Student: How does a small protein grip a surface where greasy side chains sit among both acidic and basic ones? That is the problem at this site on a P-loop containing nucleoside triphosphate hydrolase from Sphingobacteriaceae.

The target sequence, possibly one domain of the protein: MKRTKENFIVITGGPGVGKTTLIEVLHQQGFQIVEEDARKIIRDQIATRKDGLPWKNKALYAALMLEASMKSYDDMMCSENTGFTFFDRGVLDSICYMGMENIPITEETKALMKQYAYNSKVFILPPWKEIYEIDSERKQIWSEAEATFNNMQETYLAFGYDIVEVPKITPEERMQYILQQVGNNGRSVRIG

The starting minibinder, 64 residues long: MVRNLTPAERRRLRRRIARLVAEQFPDRGEPAGSEATAAIIRVAGRLGLPVDEVEELYEESLRQ

In silico complex, binder last:
């Protein structure tokens, strides 16, 4: 039996946006966290000498990412947790990666993704342009970060979600902002 | 070219590659996805090394 999607909150963003620190603050406040899988998959593939890496076999890497995110979702659906669960990226982040890398996405996969529903508000942390404005190489890296940010938004919008950009403020203030956007009710059902 | 390195030279190059990849990102962490691939390609171009050899040394740096 499927839990309501209202309690599953996605927080997403590209590299270096402060997402790790925000997730840590949420965890310290007692919320359930589902950690993203990308670094874990990369290190596991390297340790076991397998090829499912973004720079080696990007289609396999994408499949591993999608499979891991679906398993994490299913595990949370089976848990007794009734409070907010914050997902450090969702299944659609893998779909975004596939789109950006021109990896085909079947209609069957798109239909399956709709069964992995989250709260309609998806929180995205923007990149900080000021950090990238040092030289021509870093301006190109900014262009890539901006493209990733835009593609993440487009992907979630295409699946019917509302994108909420999180202000560039302290992690504690970001947490309060997110909790205000989804209401305080999630905190009342889970402690610790 | 990396086939002809001494073990010490290889360790220094591996550390340099890892640093050059991390320096491209504000958190100086381990990138993933498309940004990791792009970062490796830029390092290979900067060092004048084949991309597949830079990939191998980067992977070694992550194994510790």
């Amino acid at each position: 039996m499927k839990r309501t999607k209202e309690n599953f909150i996605v927080i997403t963003g590209g590299p270096g946006v402060g997402k790790t620190t925000l997730i840590e603050v949420l965890h310290q406040q007692g919320f359930q966290i589902v950690e993203e899988d990308a670094r874990k998959i990369i290190r596991d593939q390297i340790a076991t000498r397998k090829d499912g890496l973004p720079w080696k076999n990007k289609a396999l890497y994408a499949a591993l990412m999608l499979e891991a995110s679906m398993k994490s979702y299913d595990d949370m659906m089976c848990s007794e947790n009734t409070g907010f669960t914050f997902f450090d990226r969702g299944v659609l982040d893998s779909i975004c990666y596939m789109g950006m890398e021109n990896i085909p996405i079947t209609e069957e996969t798109k239909a399956l993704m709709k069964q992995y529903a989250y709260n309609s508000k998806v929180f995205i942390l923007p990149p900080w342009k000021e950090i990238y404005e040092i030289d021509s190489e870093r301006k190109q890296i900014w262009s890539e970060a901006e493209a990733t940010f835009n593609n993440m938004q487009e992907t979630y919008l295409a699946f019917g979600y509302d994108i909420v950009e999180v202000p560039k403020i302290t992690p504690e203030e970001r947490m309060q902002y997110i909790l205000q956007q989804v209401g305080n009710n999630g905190r009342s059902v889970r402690i610790g | 070219m990396v086939r002809n390195l001494t073990p010490a030279e290889r360790r220094r190059l591996r550390r340099r590659i890892a640093r050059l990849v991390a320096e491209q990102f504000p958190d100086r962490g381990e990138p993933a996805g498309s940004e990791a691939t792009a970062a490796i390609i830029r390092v290979a171009g900067r060092l004048g090394l084949p991309v597949d050899e830079v990939e191998e040394l980067y992977e070694e740096s992550l194994r510790q």

Tutor: It has to cover nonpolar surface while giving the nearby charges compatible neighbors. All the structures and outcomes we discuss are computed predictions, with no experimental test behind them.

Student: What happens with Q24E, E59P and R63Q in the binder?

Tutor: A large predicted loss, so the start remains the running best. In helix 3, E59 lies against target I46, L53 and W55, hydrogen-bonds to that tryptophan and pairs with target K56. R63 also meets target I46, while Q24 in helix 1 touches target I141. The mutant cannot be placed reliably. Proline may disrupt the helix, though its effect isn't isolated.

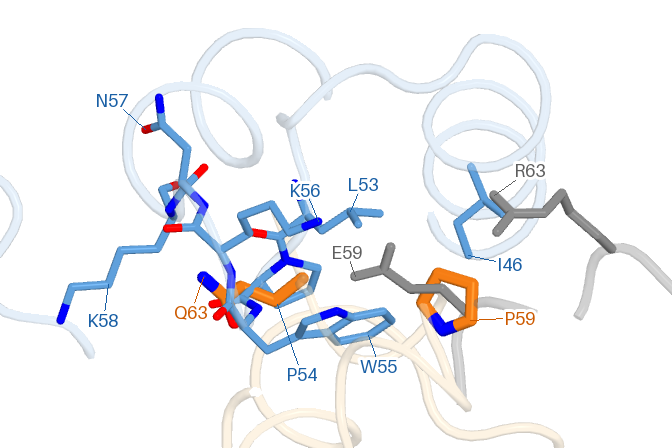
E59P and R63Q, overlaid on the earlier pose near target I46, W55 and K56, with old side chains gray, new ones orange and target residues blue. Here and below, any dashes link polar atoms that lie close in one sampled model; some don't hold up in repeat predictions, and the text doesn't count them.

Student: What about V2I with A38Q?

Tutor: That pair is expected to help, and the mutant becomes the running best. In helix 2, A38 hardly reaches target E144, whereas the longer glutamine rests against it. Position 2, in a loop, has no lasting target contact either way, so glutamine is the likelier contributor, although the two aren't separated.

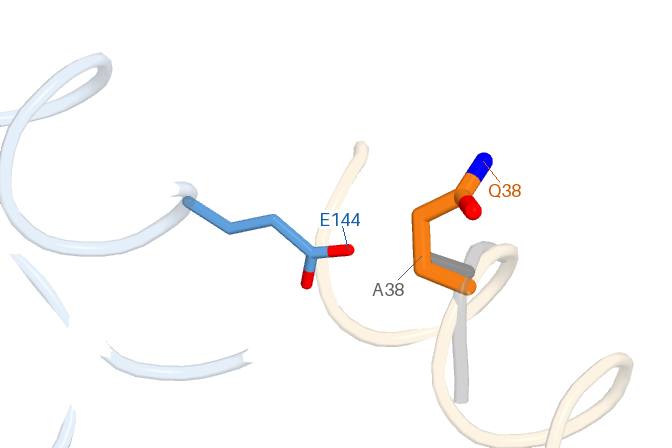
A38Q beside target E144.

Student: Building on that, Q24S and A36I?

Tutor: The modelled interaction gets much weaker, and neither is kept. Serine nearly loses touch with target I141, while position 36 in helix 2 stays against target W55. Elsewhere, binder E30 switches its salt bridge from target R43 to R39, and binder S34 loses its hydrogen bond to target E101. The bulkier isoleucine may shift how the binder sits.

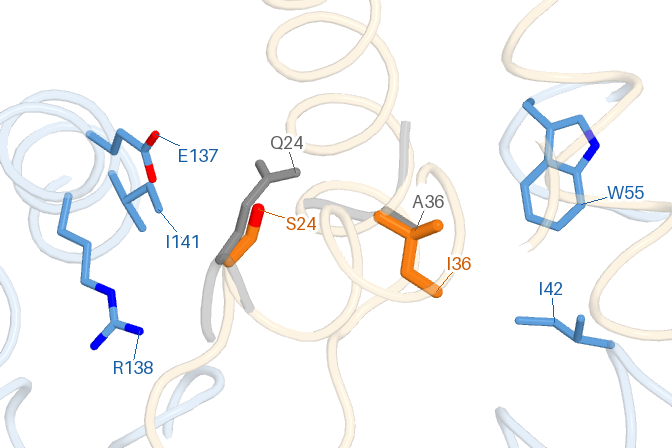
A36I and Q24S with target W55 and I141.

Student: How do R28E and R63L fare?

Tutor: They give a predicted gain, and both carry forward. Loop residue R28 has no steady partner, but glutamate hydrogen-bonds to target T20 and forms a salt bridge with target R39. Leucine at 63 keeps contact with target I46, adds target A47 and removes a positive charge near target R49. Both replacements plausibly suit these basic surroundings better than arginine does.

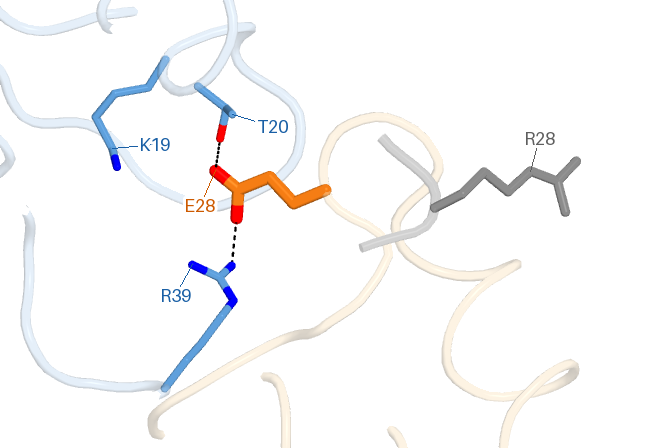
R28E near target K19, T20 and R39, with the old binder overlaid on the new pose.

Student: And Q24R, I40V and R42E together?

Tutor: The calculation strongly disfavors them, so they are dropped. In helix 2, R42 lies against target E137 and I141 and pairs with target E144; glutamate puts like charges together instead. The shorter valine loses the contact I40 makes with target W55. The new R24 forms its own salt bridge to target E144, apparently without making up the difference.

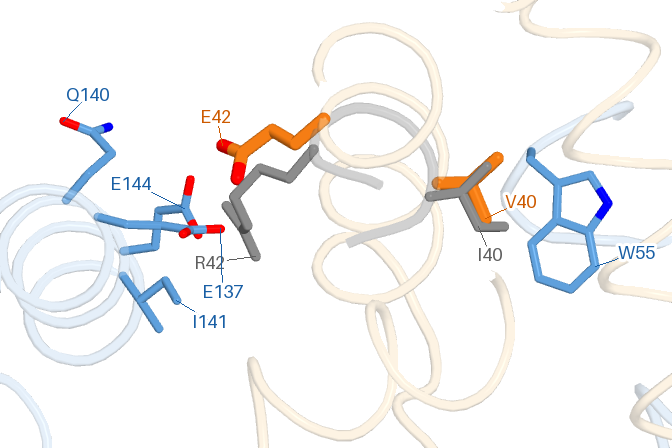
R42E and I40V with target W55, E137, I141 and E144.

Student: What do E30D and R42S do?

Tutor: They are expected to hurt a great deal, and the running best stands. Loop residue E30 has a backbone hydrogen bond with target R39 and a salt bridge to target R43, but aspartate only grazes the former. Serine at 42 gives up the pairing with target E144. Reach may matter as well as charge, since aspartate is acidic too but one carbon shorter.

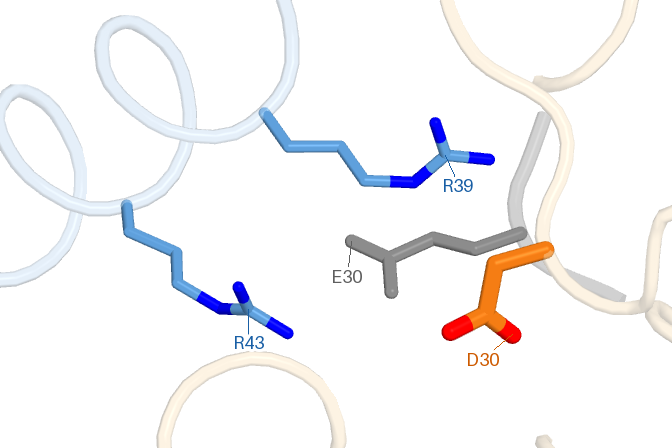
E30D beside target R39 and R43.

Student: Suppose the replacements are R42P and L63F.

Tutor: The predicted loss is large, and neither stays. No dependable pose emerges, so the new contacts are unknown. Proline cannot reproduce arginine's salt bridge to target E144 and may distort helix 2. Whether phenylalanine could take leucine's place against target I46 and A47 remains open.

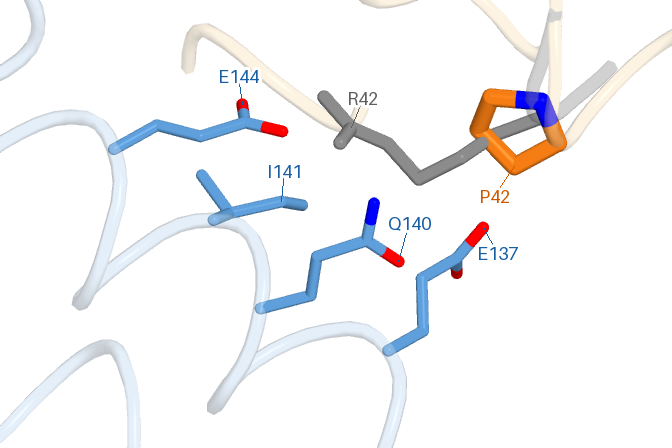
R42P overlaid on the earlier pose, near target E137, I141 and E144.

Student: What comes of E59Q with L62F?

Tutor: A much weaker modelled interaction, so both are discarded. Glutamine keeps the packing and the hydrogen bond to target W55 but loses the salt bridge to target K56. In helix 3, phenylalanine extends leucine's contact with target I46 to target R39, I42, R43 and W55. Meanwhile binder E28 and E30 lose their salt bridges. The extra packing may come at the expense of charge pairing.

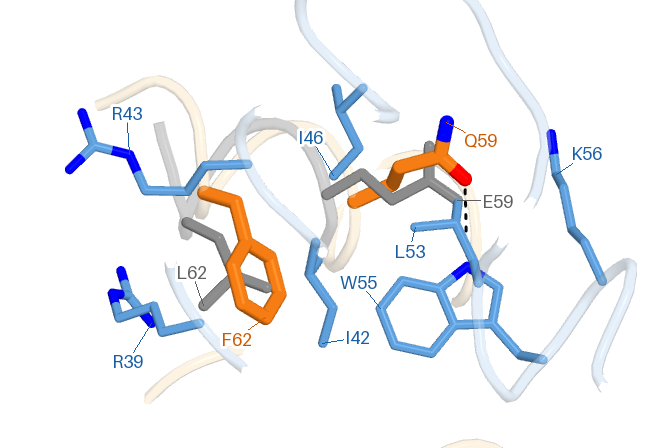
E59Q and L62F among target R39, R43, I46, W55 and K56.

Student: How about E30A, I40P and R46L?

Tutor: That mutant is heavily disfavored by the calculation and set aside. Alanine loses the bonds from E30 to target R39 and R43, and leucine in helix 2 loses the salt bridge from binder R46 to target E137. Proline still touches target W55 but may strain the helix. Binder D27 and E28 also lose contacts, so no single cause stands out.

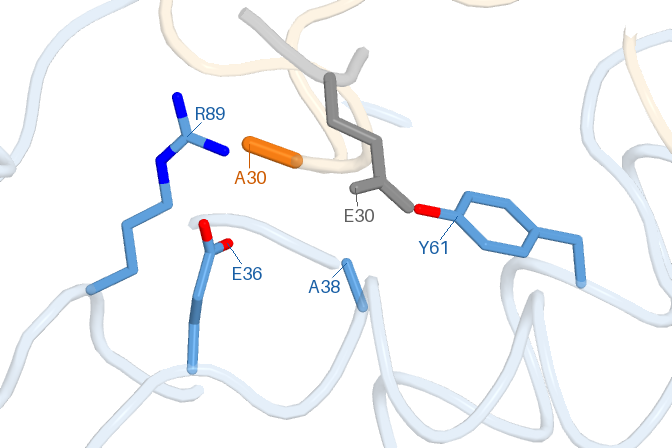
E30A near target E36, A38 and R89, with the old binder overlaid on the new pose.

Student: And S34A with T37D?

Tutor: These are expected to hurt badly and aren't retained. Both sit in helix 2, where S34 hydrogen-bonds to target E101, and T37 bonds to the backbone of target P54 and W55 while leaning on that tryptophan. The mutant has no trustworthy placement. One possibility is that aspartate's charge is costly in threonine's snug position.

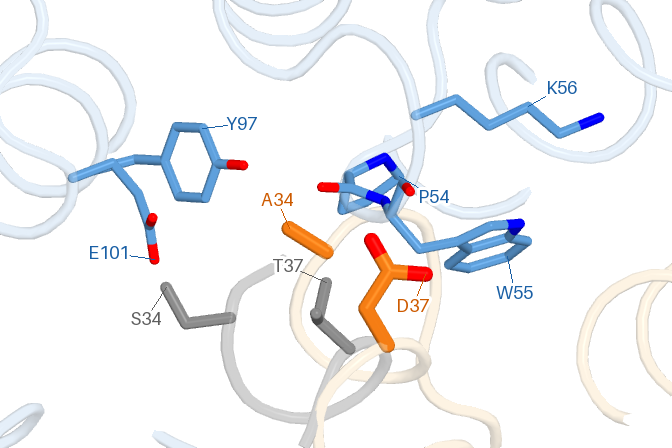
T37D and S34A overlaid on the earlier pose, near target P54, W55 and E101.

Student: What is predicted for E35A and L62P?

Tutor: A large loss, leaving the running best unchanged. E35 in helix 2 touches target P15 and hydrogen-bonds to target T148. L62 rests on target I46 and has a backbone hydrogen bond with target R43. The mutant's pose is uncertain, but alanine lacks glutamate's polar end, and proline could disturb helix 3.

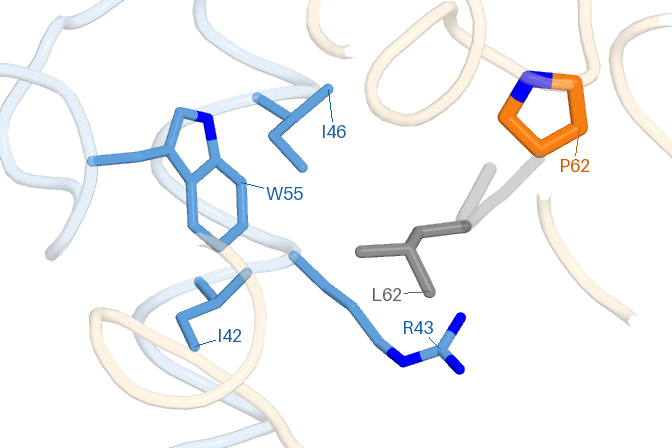
L62P overlaid on the earlier pose, near target R43, I46 and W55.

Student: What about Y58M and L63E?

Tutor: The modelled interaction gets far weaker, so neither is adopted. In helix 3, Y58 lies against target W55, and L63 against target I46 and A47. Without a reliable pose, I can only infer that losing the aromatic ring, putting a charge on that nonpolar patch, or both, is costly.

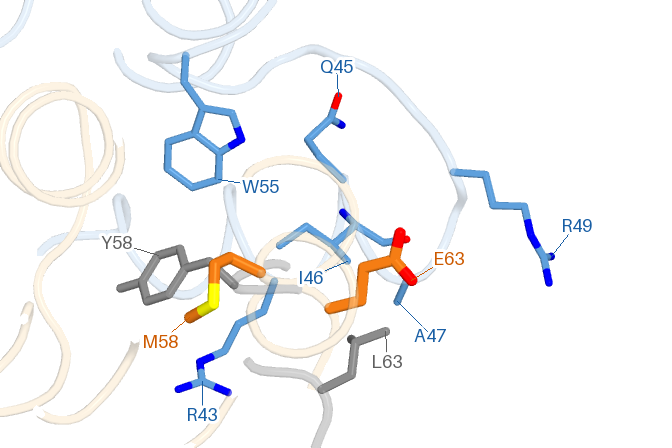
L63E and Y58M overlaid on the earlier pose, near target I46, A47 and W55.

Student: How does the mutant with E23D and P26F compare?

Tutor: It is predicted to make little difference, and the running best stays. In the loop, P26 only brushes target I131, whereas phenylalanine meets target I131, Y132 and R138. In helix 1, position 23 goes from grazing that arginine to a backbone hydrogen bond with it. Binder E28 gains bonds to the target backbone but loses its salt bridge, and binder D27 loses contacts, so the changes may cancel.

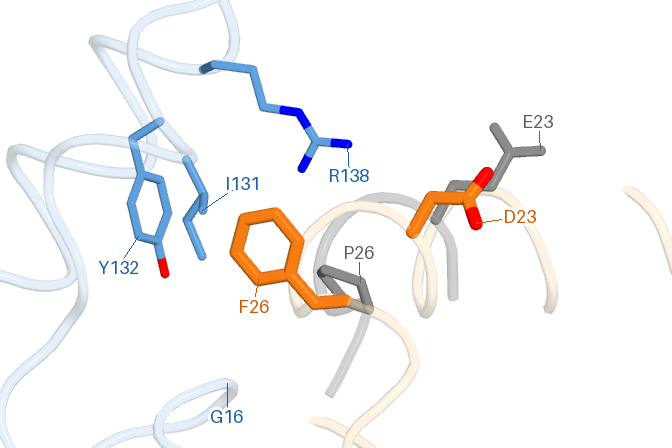
P26F and E23D with target I131, Y132 and R138.

Student: And E28Q, R42Q and E59V?

Tutor: The calculation disfavors them by a wide margin, and none is kept. Each removes a charge that pairs with the target, at its R39, E144 and K56 respectively. No convincing pose is found. Lost charge pairing is a reasonable explanation, but the bridges need not matter equally.

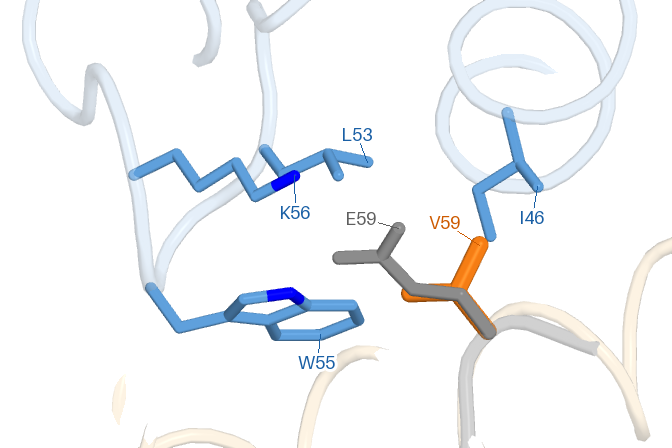
E59V overlaid on the earlier pose, near target I46, L53, W55 and K56.

Student: What happens with E23A, S34I and I41G?

Tutor: The modelled interaction gets stronger, making this the running best. Isoleucine trades serine's hydrogen bond to target E101 for packing against target Y97, M100 and E101. Alanine loses a marginal touch on target R138, and position 41 in helix 2 has no steady target contact before or after. Added nonpolar contact at 34 is a plausible cause, though it isn't isolated. Binder E28 also loses its salt bridge, now lying against target P15 and R39 and bonding to the backbone of target G16, so that bridge seems dispensable.

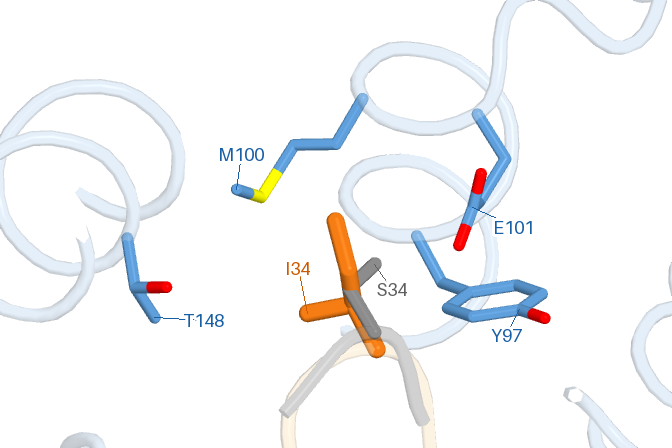
S34I with target Y97, M100 and E101.

Student: From there, E30L, E59L and L63I?

Tutor: A predicted loss, so they aren't carried forward. L30 keeps the backbone hydrogen bond and lies against target R39, I42 and R43, but cannot form a salt bridge. L59 retains only target I46, losing target L53, W55 and K56. Isoleucine at 63 scarcely reaches target I46, where leucine sits well. Nonpolar bulk alone seems a poor substitute for matched charge and shape.

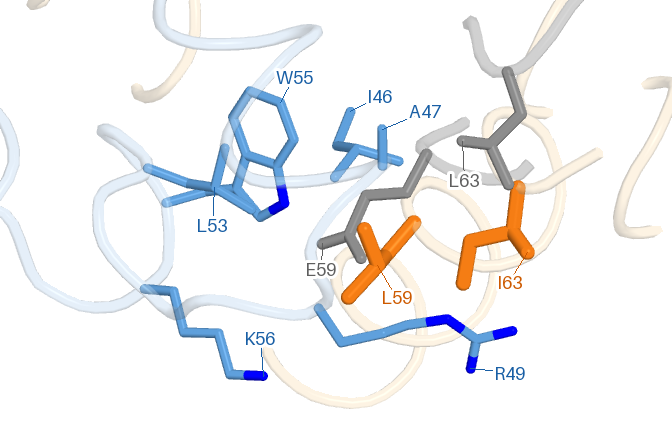
E59L and L63I with target I46, A47, W55 and K56.

Student: What about D27N, I34V and T37I?

Tutor: They are expected to hurt, and the running best holds. Asparagine loses the loop contact between D27 and target G16, while valine keeps the same partners as I34. Isoleucine at 37 touches target P54, W55 and E101 but lacks threonine's hydroxyl for bonding to the target backbone. Binder E35 also loses its bond to target T148. Those lost contacts may outweigh the new packing.

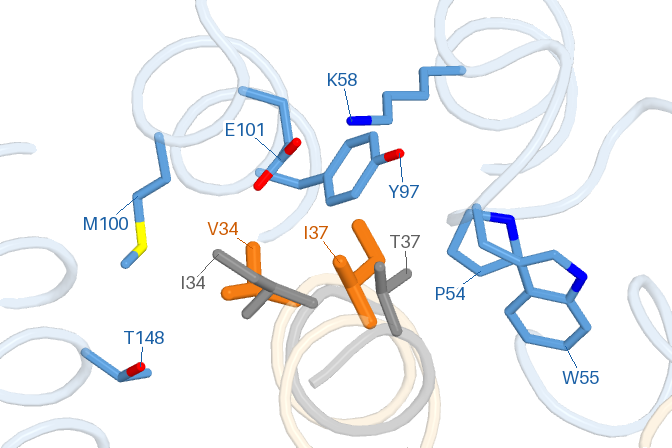
T37I and I34V with target P54, W55, Y97, M100 and E101.

Student: Which design is best overall?

Tutor: The one carrying V2I, E23A, R28E, S34I, A38Q, I41G and R63L. It shows a large predicted gain over the start, and its interface is modelled with confidence.

Its sequence: MIRNLTPAERRRLRRRIARLVAAQFPDEGEPAGIEATQAIGRVAGRLGLPVDEVEELYEESLLQ

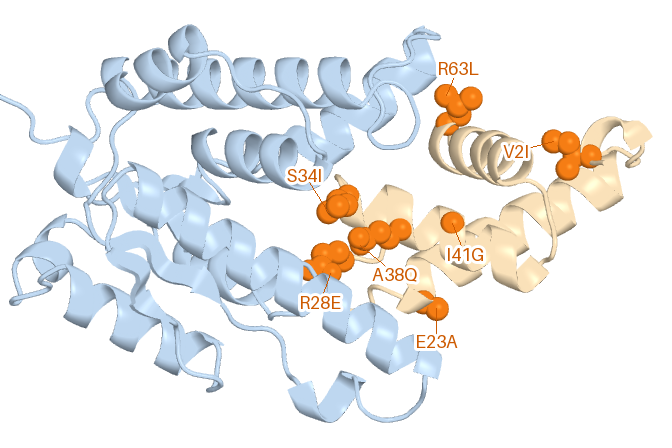
The whole final complex, with the target pale blue, the binder pale orange and side chains that differ from the start as orange spheres.

Student: So what does this target want from a binder?

Tutor: The predictions favor surrounding target W55 with binder A36, T37, I40, E55, Y58 and E59, including a hydroxyl at 37 that can reach the target backbone. They favor aliphatic side chains at 34, against target Y97 and M100, and at 62 and 63, against target I46. Glutamine at 38 adds contact with target E144.

Around that packing, they favor long charged side chains: binder E30 for target R43, E59 for target K56, R42 for target E144 and R46 for target E137. Acidic binder residues at 27, 28 and 35 sit by target P15 and G16.

Since the replacements come in groups, lessons about single positions are inferences. With that caution, the predictions favor keeping proline out of the contacting helices, and they weigh against shortening, neutralizing or reversing the charged side chains at 30, 42 and 59, or giving up their salt bridges just to add bulk.